Designing a minibinder against phosphoribosylanthranilate isomerase

The most distinctive residue at this site was an arginine, long and positively charged, sitting on a target helix beside a hydrophobic patch. It belonged to N-(5'-phosphoribosyl)anthranilate isomerase from Lentisphaerota, an enzyme of tryptophan biosynthesis. All structures and binding effects here came from model predictions, and experiments might show something different.

The target sequence was: MHTLIKICGLTNGDDAKFAADAGADLLGFIFAPGSPRKVEPEKVREIVKQLPANVKKVGVFRDAANPEIISIMDLCGLDIVQLHGHETPETAKVLALEYEVWKAIPFTSSAAFAESLKFQDYTQLADSDKQGNDCNWSLAMLTARRRRLFLAGGIAVENAAHAVETVCPAGLDICSGVEKQPGIKDHRKITEIINRIRKADRIQEEIHEKHSF

The 93-residue binder started as: SEEEREELKEALRELIEEAKEAGLDEDEDVREFIDLFEEDPDEIIDKIPGIDAEYVNALLNTARKEGGEKGKEGIKAAINYLLNEYKRGRRRR

In silico complex, binder last:
């Protein structure tokens, strides 16, 4: 099994290139108003021009109008739209005509079940909420067994291996857990978390081989 | 399989009973779903992909642990989704 690694909240070319070279599968750029990690589209365009073609580039939006999303995605040369607000399945369907679309969902209550079902045709990202309630990993695990799910919400060096082993997500989304300060990555933490995730993958693969499906 | 279908029907029946106990059947959409399910449960589950008994039971268990208005909101949201999915599936025919 191969857990995908997304490093999100990138604000500069050095951090983005380091994350890609270290083995991240996806890099996230935040356009949501009010985020301390928000970056301007022209800067993201310049960053993306210097990145390898094999890393996926994710644009993160919160309740933006579809024409704005499309304009930014095209300008920057991004691959995936991550909808991180109260967007509807109808909005996602329109965007999906041109882009791969992900939906972030707070997995902090039973409301996540209906929301996850509404977006079952899309890759989902299970997140914490603004009140500081942590993502419920039991809910995430059950959802990950049924559909493609990334796990977010406080993923850091200390818990990434446990997240892989417990939730078995399609991938991990990592933002503040590998930072020195908001929007500035700690390159040592990036290397360490990737190593721990890859080690957890090898352990999970060995367990599956011994149990023979 | 027929066993999986019967398990899903039982899980949905339990979801409906929980909704009734919470007073949610006063909501028009919840009542409509209940009526549709009681009339023809097989029609309901044929139109709603991506759901099984284990997932419905996990929803119920989560809502019960939350309790109060939070638990009621979770149950209501699930029923509204199921009703909307049934209506979408029915219209494609």
């Amino acid at each position: 099994m191969h857990t995908l690694i997304k490093i999100c909240g990138l604000t500069n070319g050095d951090d983005a290139k380091f994350a890609a070279d270290a083995g991240a599968d996806l890099l996230g750029f935040i356009f949501a108003p009010g985020s301390p990690r928000k970056v301007e589209p022209e800067k993201v365009r310049e960053i993306v021009k210097q990145l390898p073609a094999n890393v996926k580039k994710v644009g993160v939006f919160r309740d933006a109008a579809n024409p704005e999303i499309i304009s930014i995605m095209d300008l920057c040369g991004l691959d995936i739209v991550q909808l991180h607000g109260h967007e509807t399945p109808e909005t996602a369907k329109v965007l999906a005509l041109e882009y791969e679309v992900w939906k972030a969902i707070p997995f902090t209550s039973s409301a996540a079940f209906a929301e996850s079902l509404k977006f079952q045709d899309y890759t989902q990202l299970a997140d914490s909420d603004k009140q500081g309630n942590d993502c419920n990993w039991s809910l995430a695990m059950l959802t990950a067994r049924r559909r493609r799910l990334f796990l977010a919400g406080g993923i850091a060096v200390e818990n990434a291996a446990h997240a892989v082993e417990t939730v078995c997500p399609a991938g991990l989304d990592i933002c503040s857990g590998v930072e020195k300060q908001p929007g500035i990555k700690d390159h040592r933490k990036i290397t360490e978390i990737i190593n721990r995730i890859r080690k957890a993958d090898r352990i999970q693969e060995e367990i599956h081989e011994k149990h023979s499906f | 399989s027929e066993e999986e279908r019967e398990e899903l029907k039982e899980a949905l029946r339990e979801l409906i009973e929980e909704a009734k106990e919470a007073g949610l059947d006063e909501d028009e959409d919840v009542r409509e779903f209940i009526d549709l399910f009681e009339e023809d449960p097989d029609e309901i589950i044929d139109k709603i992909p991506g759901i099984d008994a284990e997932y419905v039971n996990a929803l119920l268990n989560t809502a019960r642990k939350e309790g109060g208005e939070k638990g009621k909101e979770g149950i209501k949201a699930a029923i509204n989704y199921l009703l909307n999915e049934y209506k979408r599936g029915r219209r494609r025919r």

That arginine was R146, and it formed salt bridges with the binder's D52 and E54. The patch centered on the target's F113 and L117, which the binder's Y55 lay against, and further along, the binder's E66 hydrogen-bonded to the target's S110. Throughout, residues numbered above 100 are the target's and the rest are the binder's. Each round was built on, and compared with, the best design so far, called the reference.

Round 1. G to N at position 50 sent computed binding up sharply, and this variant became the reference. The glycine, in a binder loop, had grazed the target's L117, Q120 and R147, whereas the asparagine only brushed Q120. Those contacts did not explain the gain. Asparagine may have steadied the loop, since it accepts many of glycine's backbone shapes while being less flexible.

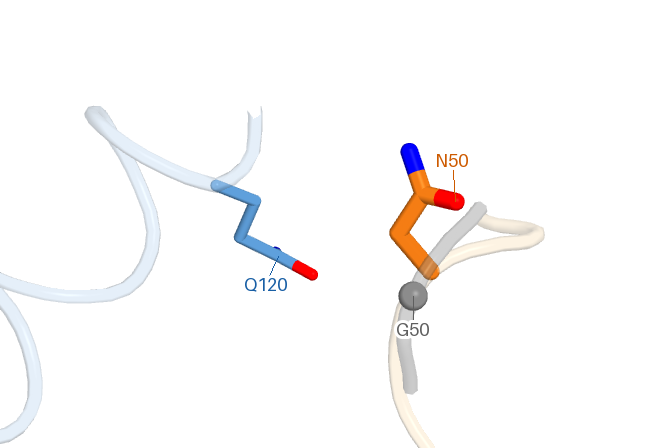
G to N at position 50 near the target's Q120, with the old side chain gray, the new one orange and target residues blue. In every panel, a dashed line is a polar contact in that particular model; the text follows the consensus of the predictions, so the two can differ.

Round 2. With A to V at position 77, computed binding went up, and the mutation was kept. On binder helix 5, alanine had hardly reached the target's A111 and A114. Valine rested against A114 and E115, so its extra methyl groups probably filled a shallow gap between the helices.

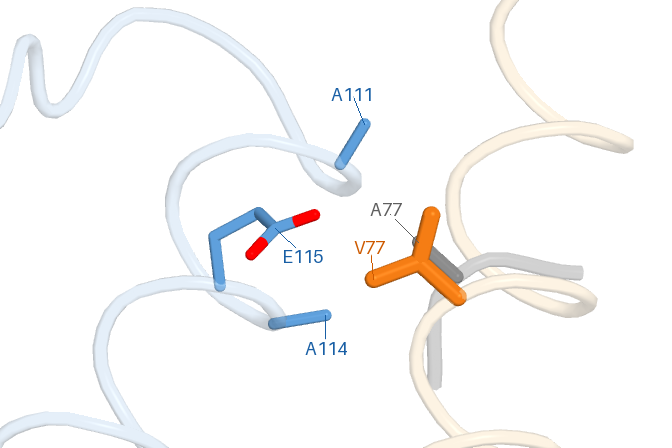
A to V at position 77, with the target's A111, A114 and E115.

Round 3. G to L at position 71 brought computed binding down steeply, and the reference stood. The helix 5 glycine had skimmed the target's S110, but leucine found no lasting contact and the binder shifted. N50 and T62 picked up hydrogen bonds, while E54 lost its salt bridge to R146 and Y55 lost its hold on L117 and R147. The added bulk seemed to have unseated the binder.

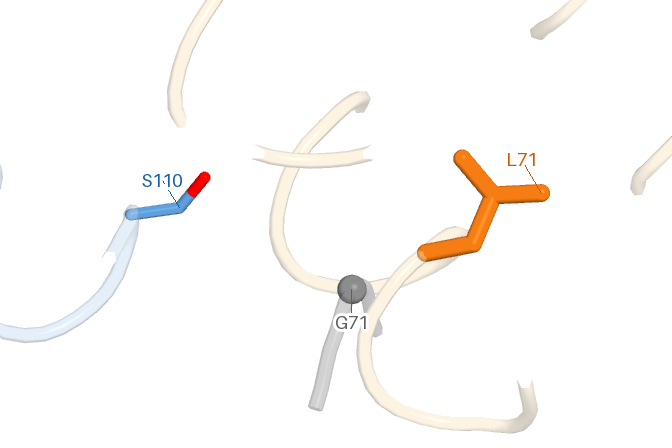
G to L at position 71, beside the target's S110.

Round 4. D to E at position 52, L to E at position 59 and G to E at position 71 together caused a large fall in computed binding, and were dropped. The model could no longer place the binder reliably. L59, on helix 4, had lain against the target's F113 and A114, where a charge would be costly to bury. That was a plausible cause, but the other two mutations could also have contributed.

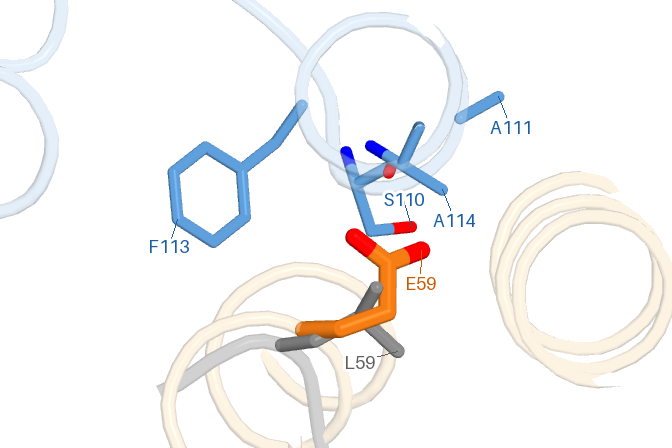
L to E at position 59, overlaid on the reference pose, with the target's S110, A111, F113 and A114.

Round 5. After D to N at position 52, computed binding went down, so aspartate stayed. This loop residue had formed a salt bridge with the target's R146, which the asparagine scarcely reached. Y55 gained packing on R147, without making up the difference. Since the two side chains are nearly the same shape, the loss pointed to the missing charge.

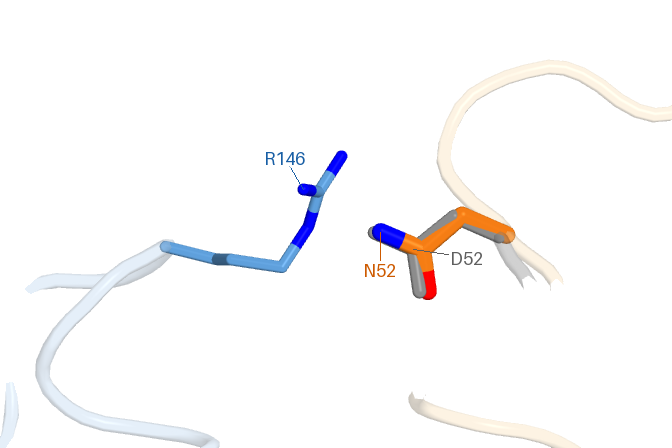
D to N at position 52, facing the target's R146.

Round 6. A to V at position 78 lowered computed binding greatly and was discarded. The helix 5 alanine had grazed the target's A114, and valine made only faint contact with A114 and F113. N50 gained a hold on Q120 and A58 on F113, but L59 came off A114 and V77 off E115. Branching so close to the backbone may have crowded the neighboring packing.

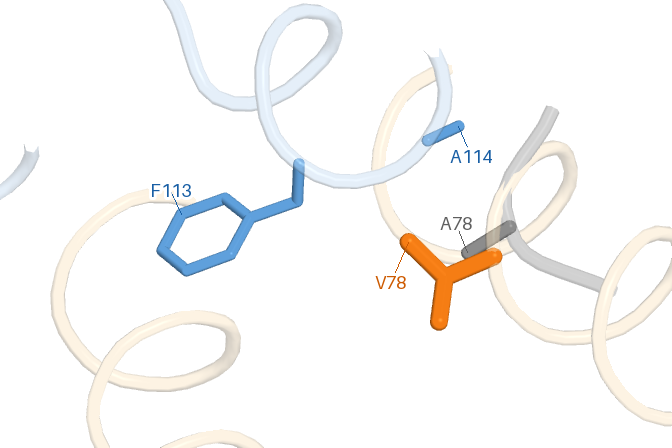
A to V at position 78, with the target's F113 and A114.

Round 7. A to S at position 63 left computed binding essentially level, and the reference kept its alanine. Both small side chains, on helix 4, only brushed the target's S110. The added hydroxyl apparently found no partner.

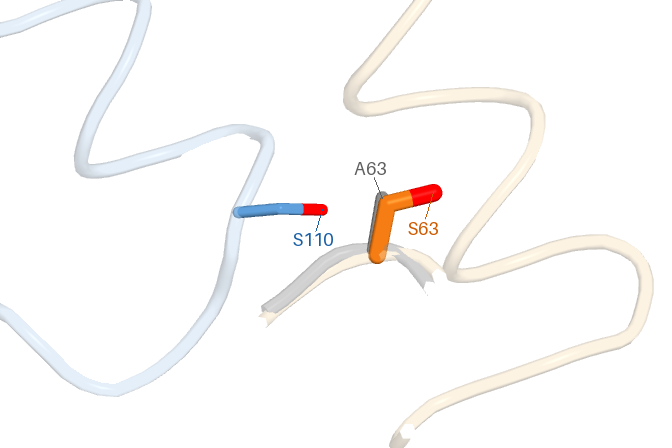
A to S at position 63, near the target's S110.

Round 8. T to Q at position 62 and E to D at position 66 raised computed binding, and both entered the reference. On helix 4, threonine had rested only on the target's S110. The longer glutamine also reached S109 and L139 and hydrogen-bonded to N136. Aspartate gave up some packing but kept glutamate's hydrogen bonds to the side chain and backbone of S110. An acid suits that spot, because the first turn of a helix offers unpaired backbone NH groups. Neither mutation was tested alone, so the gain belonged to the pair.

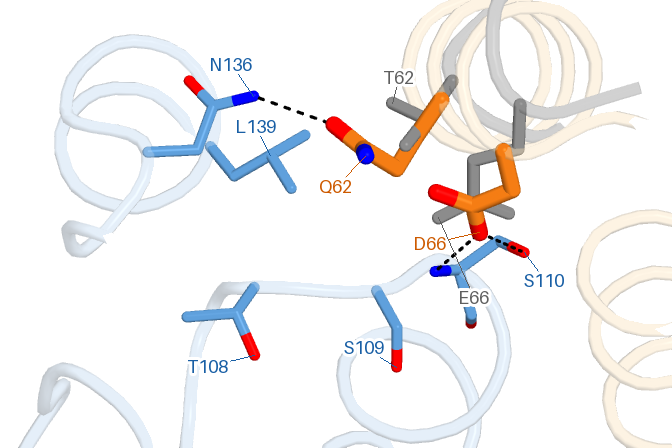
T to Q at position 62 and E to D at position 66, with the target's S109, S110, N136 and L139.

Round 9. For I to V at position 51, computed binding hardly moved, and the reference was unchanged. By then the loop isoleucine only skimmed the target's L117, and valine had no consistent contact at all. That touch had evidently been worth little.

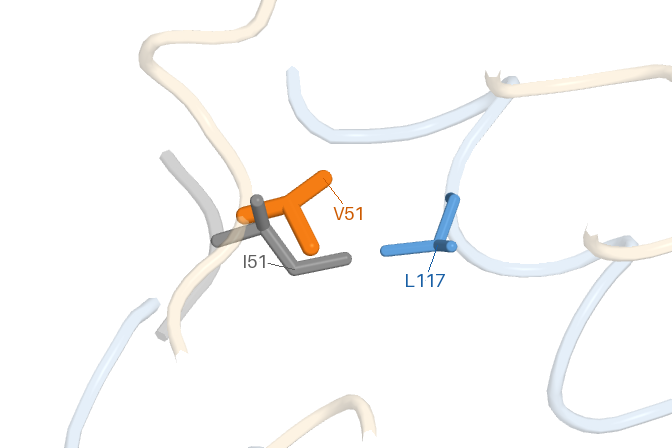
I to V at position 51, near the target's L117.

Round 10. D to Y at position 66 drove computed binding far down and was set aside. Aspartate had hydrogen-bonded to the target's S110, and with tyrosine no dependable binding arrangement emerged. A large, neutral ring was probably a poor substitute for a carboxylate at the tip of that target helix.

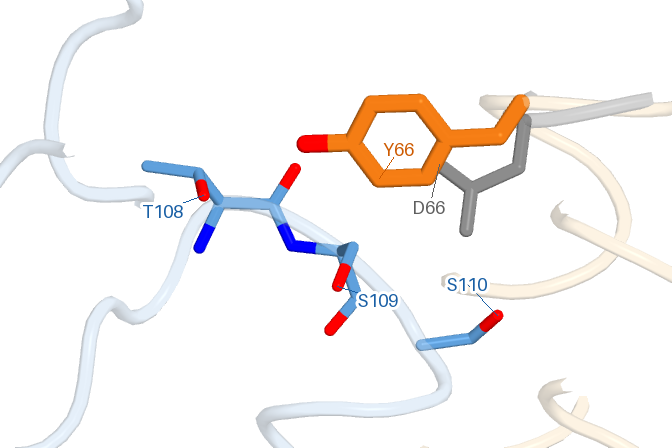
D to Y at position 66, overlaid on the reference pose, with the target's T108, S109 and S110.

Round 11. With E to V at position 54 and Q to L at position 62, computed binding dropped heavily, and neither was kept. Valine, on helix 4, lay against the target's R146 but lost glutamate's salt bridges to R145 and R146 and its packing on L142. Leucine kept glutamine's packing but could not hydrogen-bond to N136. Hydrophobic contact seemed unable to replace these polar bonds, though the cost could not be divided between the two.

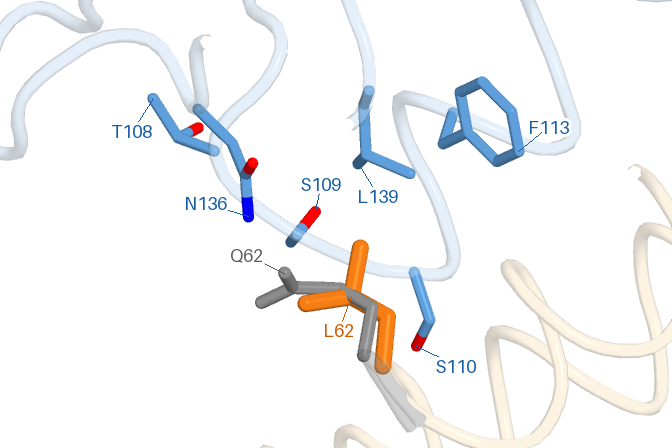
Q to L at position 62, with the target's S109, S110, N136 and L139.

Round 12. E to Y at position 54, A to S at position 58 and A to K at position 78 took computed binding down a long way, leaving the reference as it was. The binder's placement became uncertain. The charge that had paired with the target's R145 and R146 was gone, and polar groups had replaced alanines near hydrophobic residues, F113, L139 and L142 for position 58 and A114 for position 78. Any of these could have hurt.

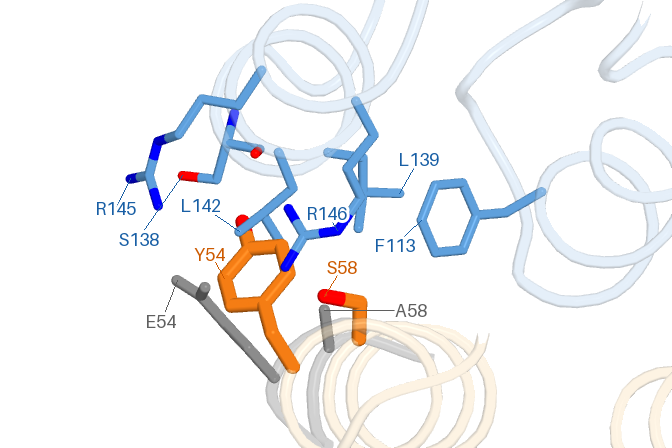
E to Y at position 54 and A to S at position 58, overlaid on the reference pose, with the target's F113, L139, L142, R145 and R146.

Round 13. A to R at position 63 produced a steep decline in computed binding and was not retained. Arginine only grazed the target's S110, as alanine had, and the binder's E73 gained contact with A111. The contacts offered no clear explanation. Since serine had been tolerated, size or positive charge may have been the trouble.

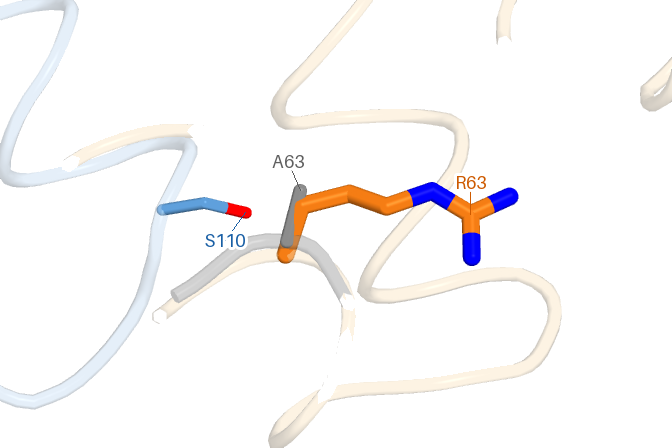
A to R at position 63, near the target's S110.

Round 14. Following D to L at position 52, computed binding went down by a wide margin, and aspartate again stayed. Leucine leaned on the target's R146 but could form no salt bridge. Y81 gained a hydrogen bond to the L117 backbone, while Y55 lost its packing on F113 and its hydrogen bond to R147. Together with round 5, this suggested that the position needed its negative charge.

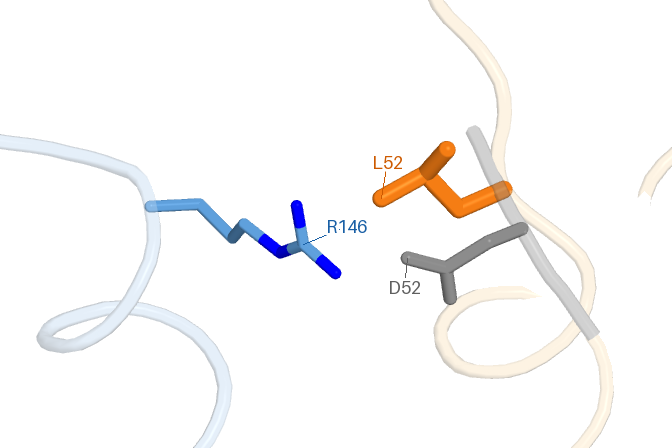
D to L at position 52, facing the target's R146.

Round 15. Y to I at position 55, A to M at position 78 and Y to W at position 81 moved computed binding up, and all three joined the reference. Isoleucine, on helix 4, kept tyrosine's packing on the target's F113 and R146, but left L117 and R147 and lost the hydrogen bonds to S116 and R147. Methionine reached L117, where alanine had only brushed A114. Tryptophan, on helix 5, still covered L117 and K118 and traded a hydrogen bond with Q120 for one with the L117 backbone. The smaller residue at 55 may have made room for methionine, which, unlike valine in round 6, is unbranched and flexible. No mutation could be credited alone.

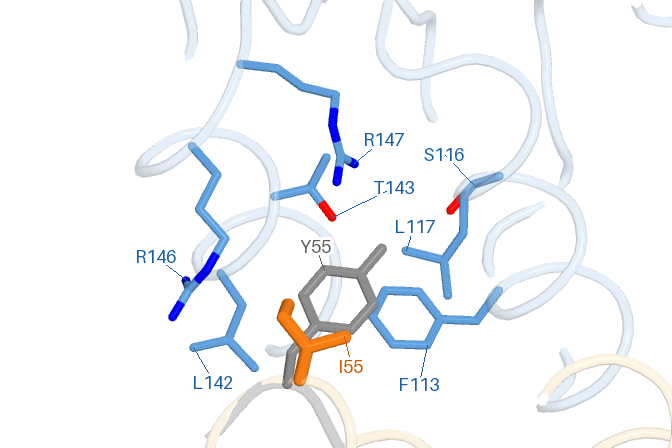
Y to I at position 55, with the target's F113, S116, L117, R146 and R147.

Round 16. G to Y at position 74 cut computed binding severely and was abandoned. The helix 5 glycine had sat lightly against the target's S110, A111 and A114, and with tyrosine the model found no convincing way to seat the binder. The helices probably passed too close there to admit a ring.

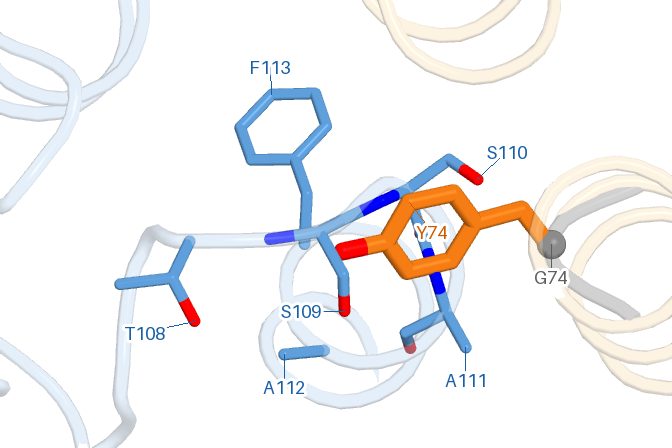
G to Y at position 74, overlaid on the reference pose, with the target's S110, A111 and F113.

Round 17. A to S at position 63 and D to S at position 66 sent computed binding sharply down, so the reference held. No trustworthy complex was predicted. Serine at 63 had been harmless in round 7, which directed suspicion to position 66. A short, neutral serine there probably could not reproduce aspartate's hydrogen bonds to the target's S110.

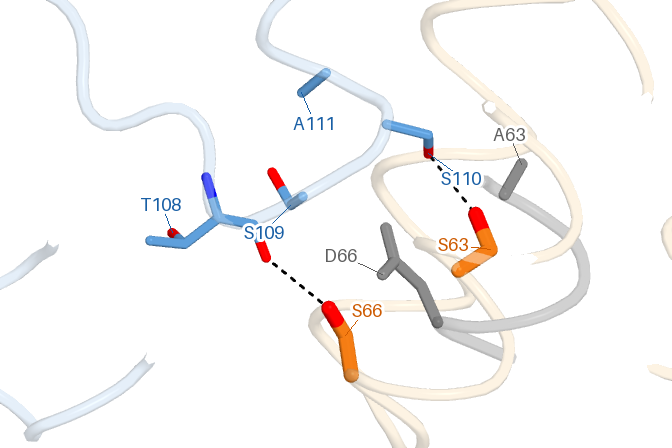
A to S at position 63 and D to S at position 66, with the target's T108, S109, S110 and A111.

Round 18. With L to Y at position 59, computed binding fell a great deal, and leucine remained. It had nestled against the target's S110 and F113, whereas the tyrosine variant had no well-defined placement. Alongside round 4, this suggested a snug hydrophobic space, ill suited to a ring or a charge.

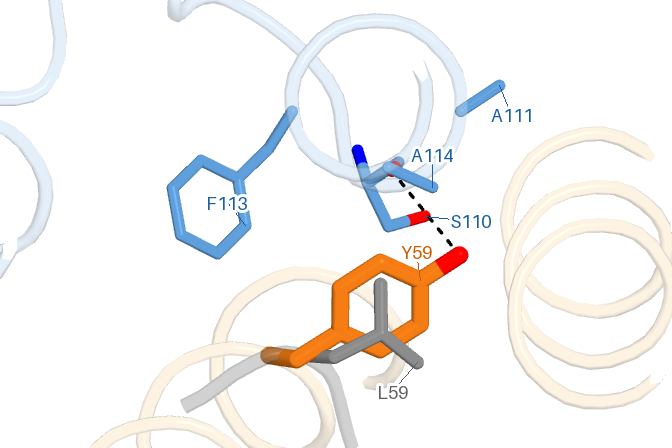
L to Y at position 59, overlaid on the reference pose, with the target's S110, A111, F113 and A114.

The best design overall came from round 15 and carried N50, I55, Q62, D66, V77, M78 and W81. Its computed binding was far above that of the starting design, and its interface was predicted with confidence.

Its sequence was: SEEEREELKEALRELIEEAKEAGLDEDEDVREFIDLFEEDPDEIIDKIPNIDAEIVNALLNQARKDGGEKGKEGIKVMINWLLNEYKRGRRRR

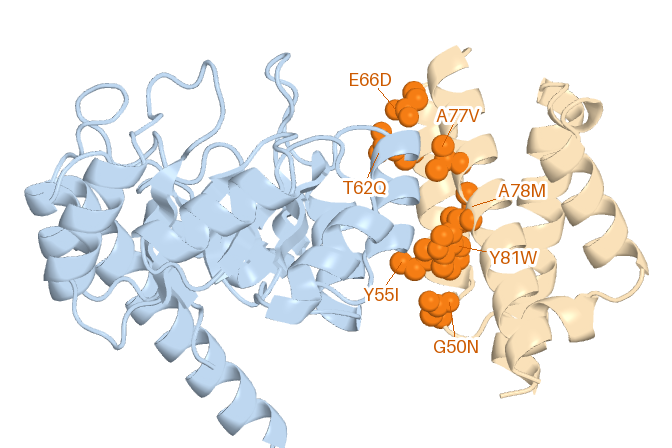
The final complex, with the target pale blue, the binder pale orange and side chains that differ from the start as orange spheres.

What, then, did this target want from a binder? The predictions favored a hydrophobic center with a polar anchor at each end. At one end, the binder's acidic D52 and E54 met the target's R146, with E54 also reaching R145. At the other, an acid at 66 bonded to the target's S110, and glutamine at 62 to N136. Between them, the binder's aliphatic I55 and L59 covered F113, V77 met A114, and M78 and W81 covered L117. Asparagine was also favored at loop position 50, for reasons the contacts left open.

The predictions disfavored removing the anchors' charges or hydrogen bonds, and adding bulk at the binder's A63, G71 or G74, where small residues fared best. They also argued against valine at 78, tyrosine at 59 and, less certainly, any charge in the hydrophobic center.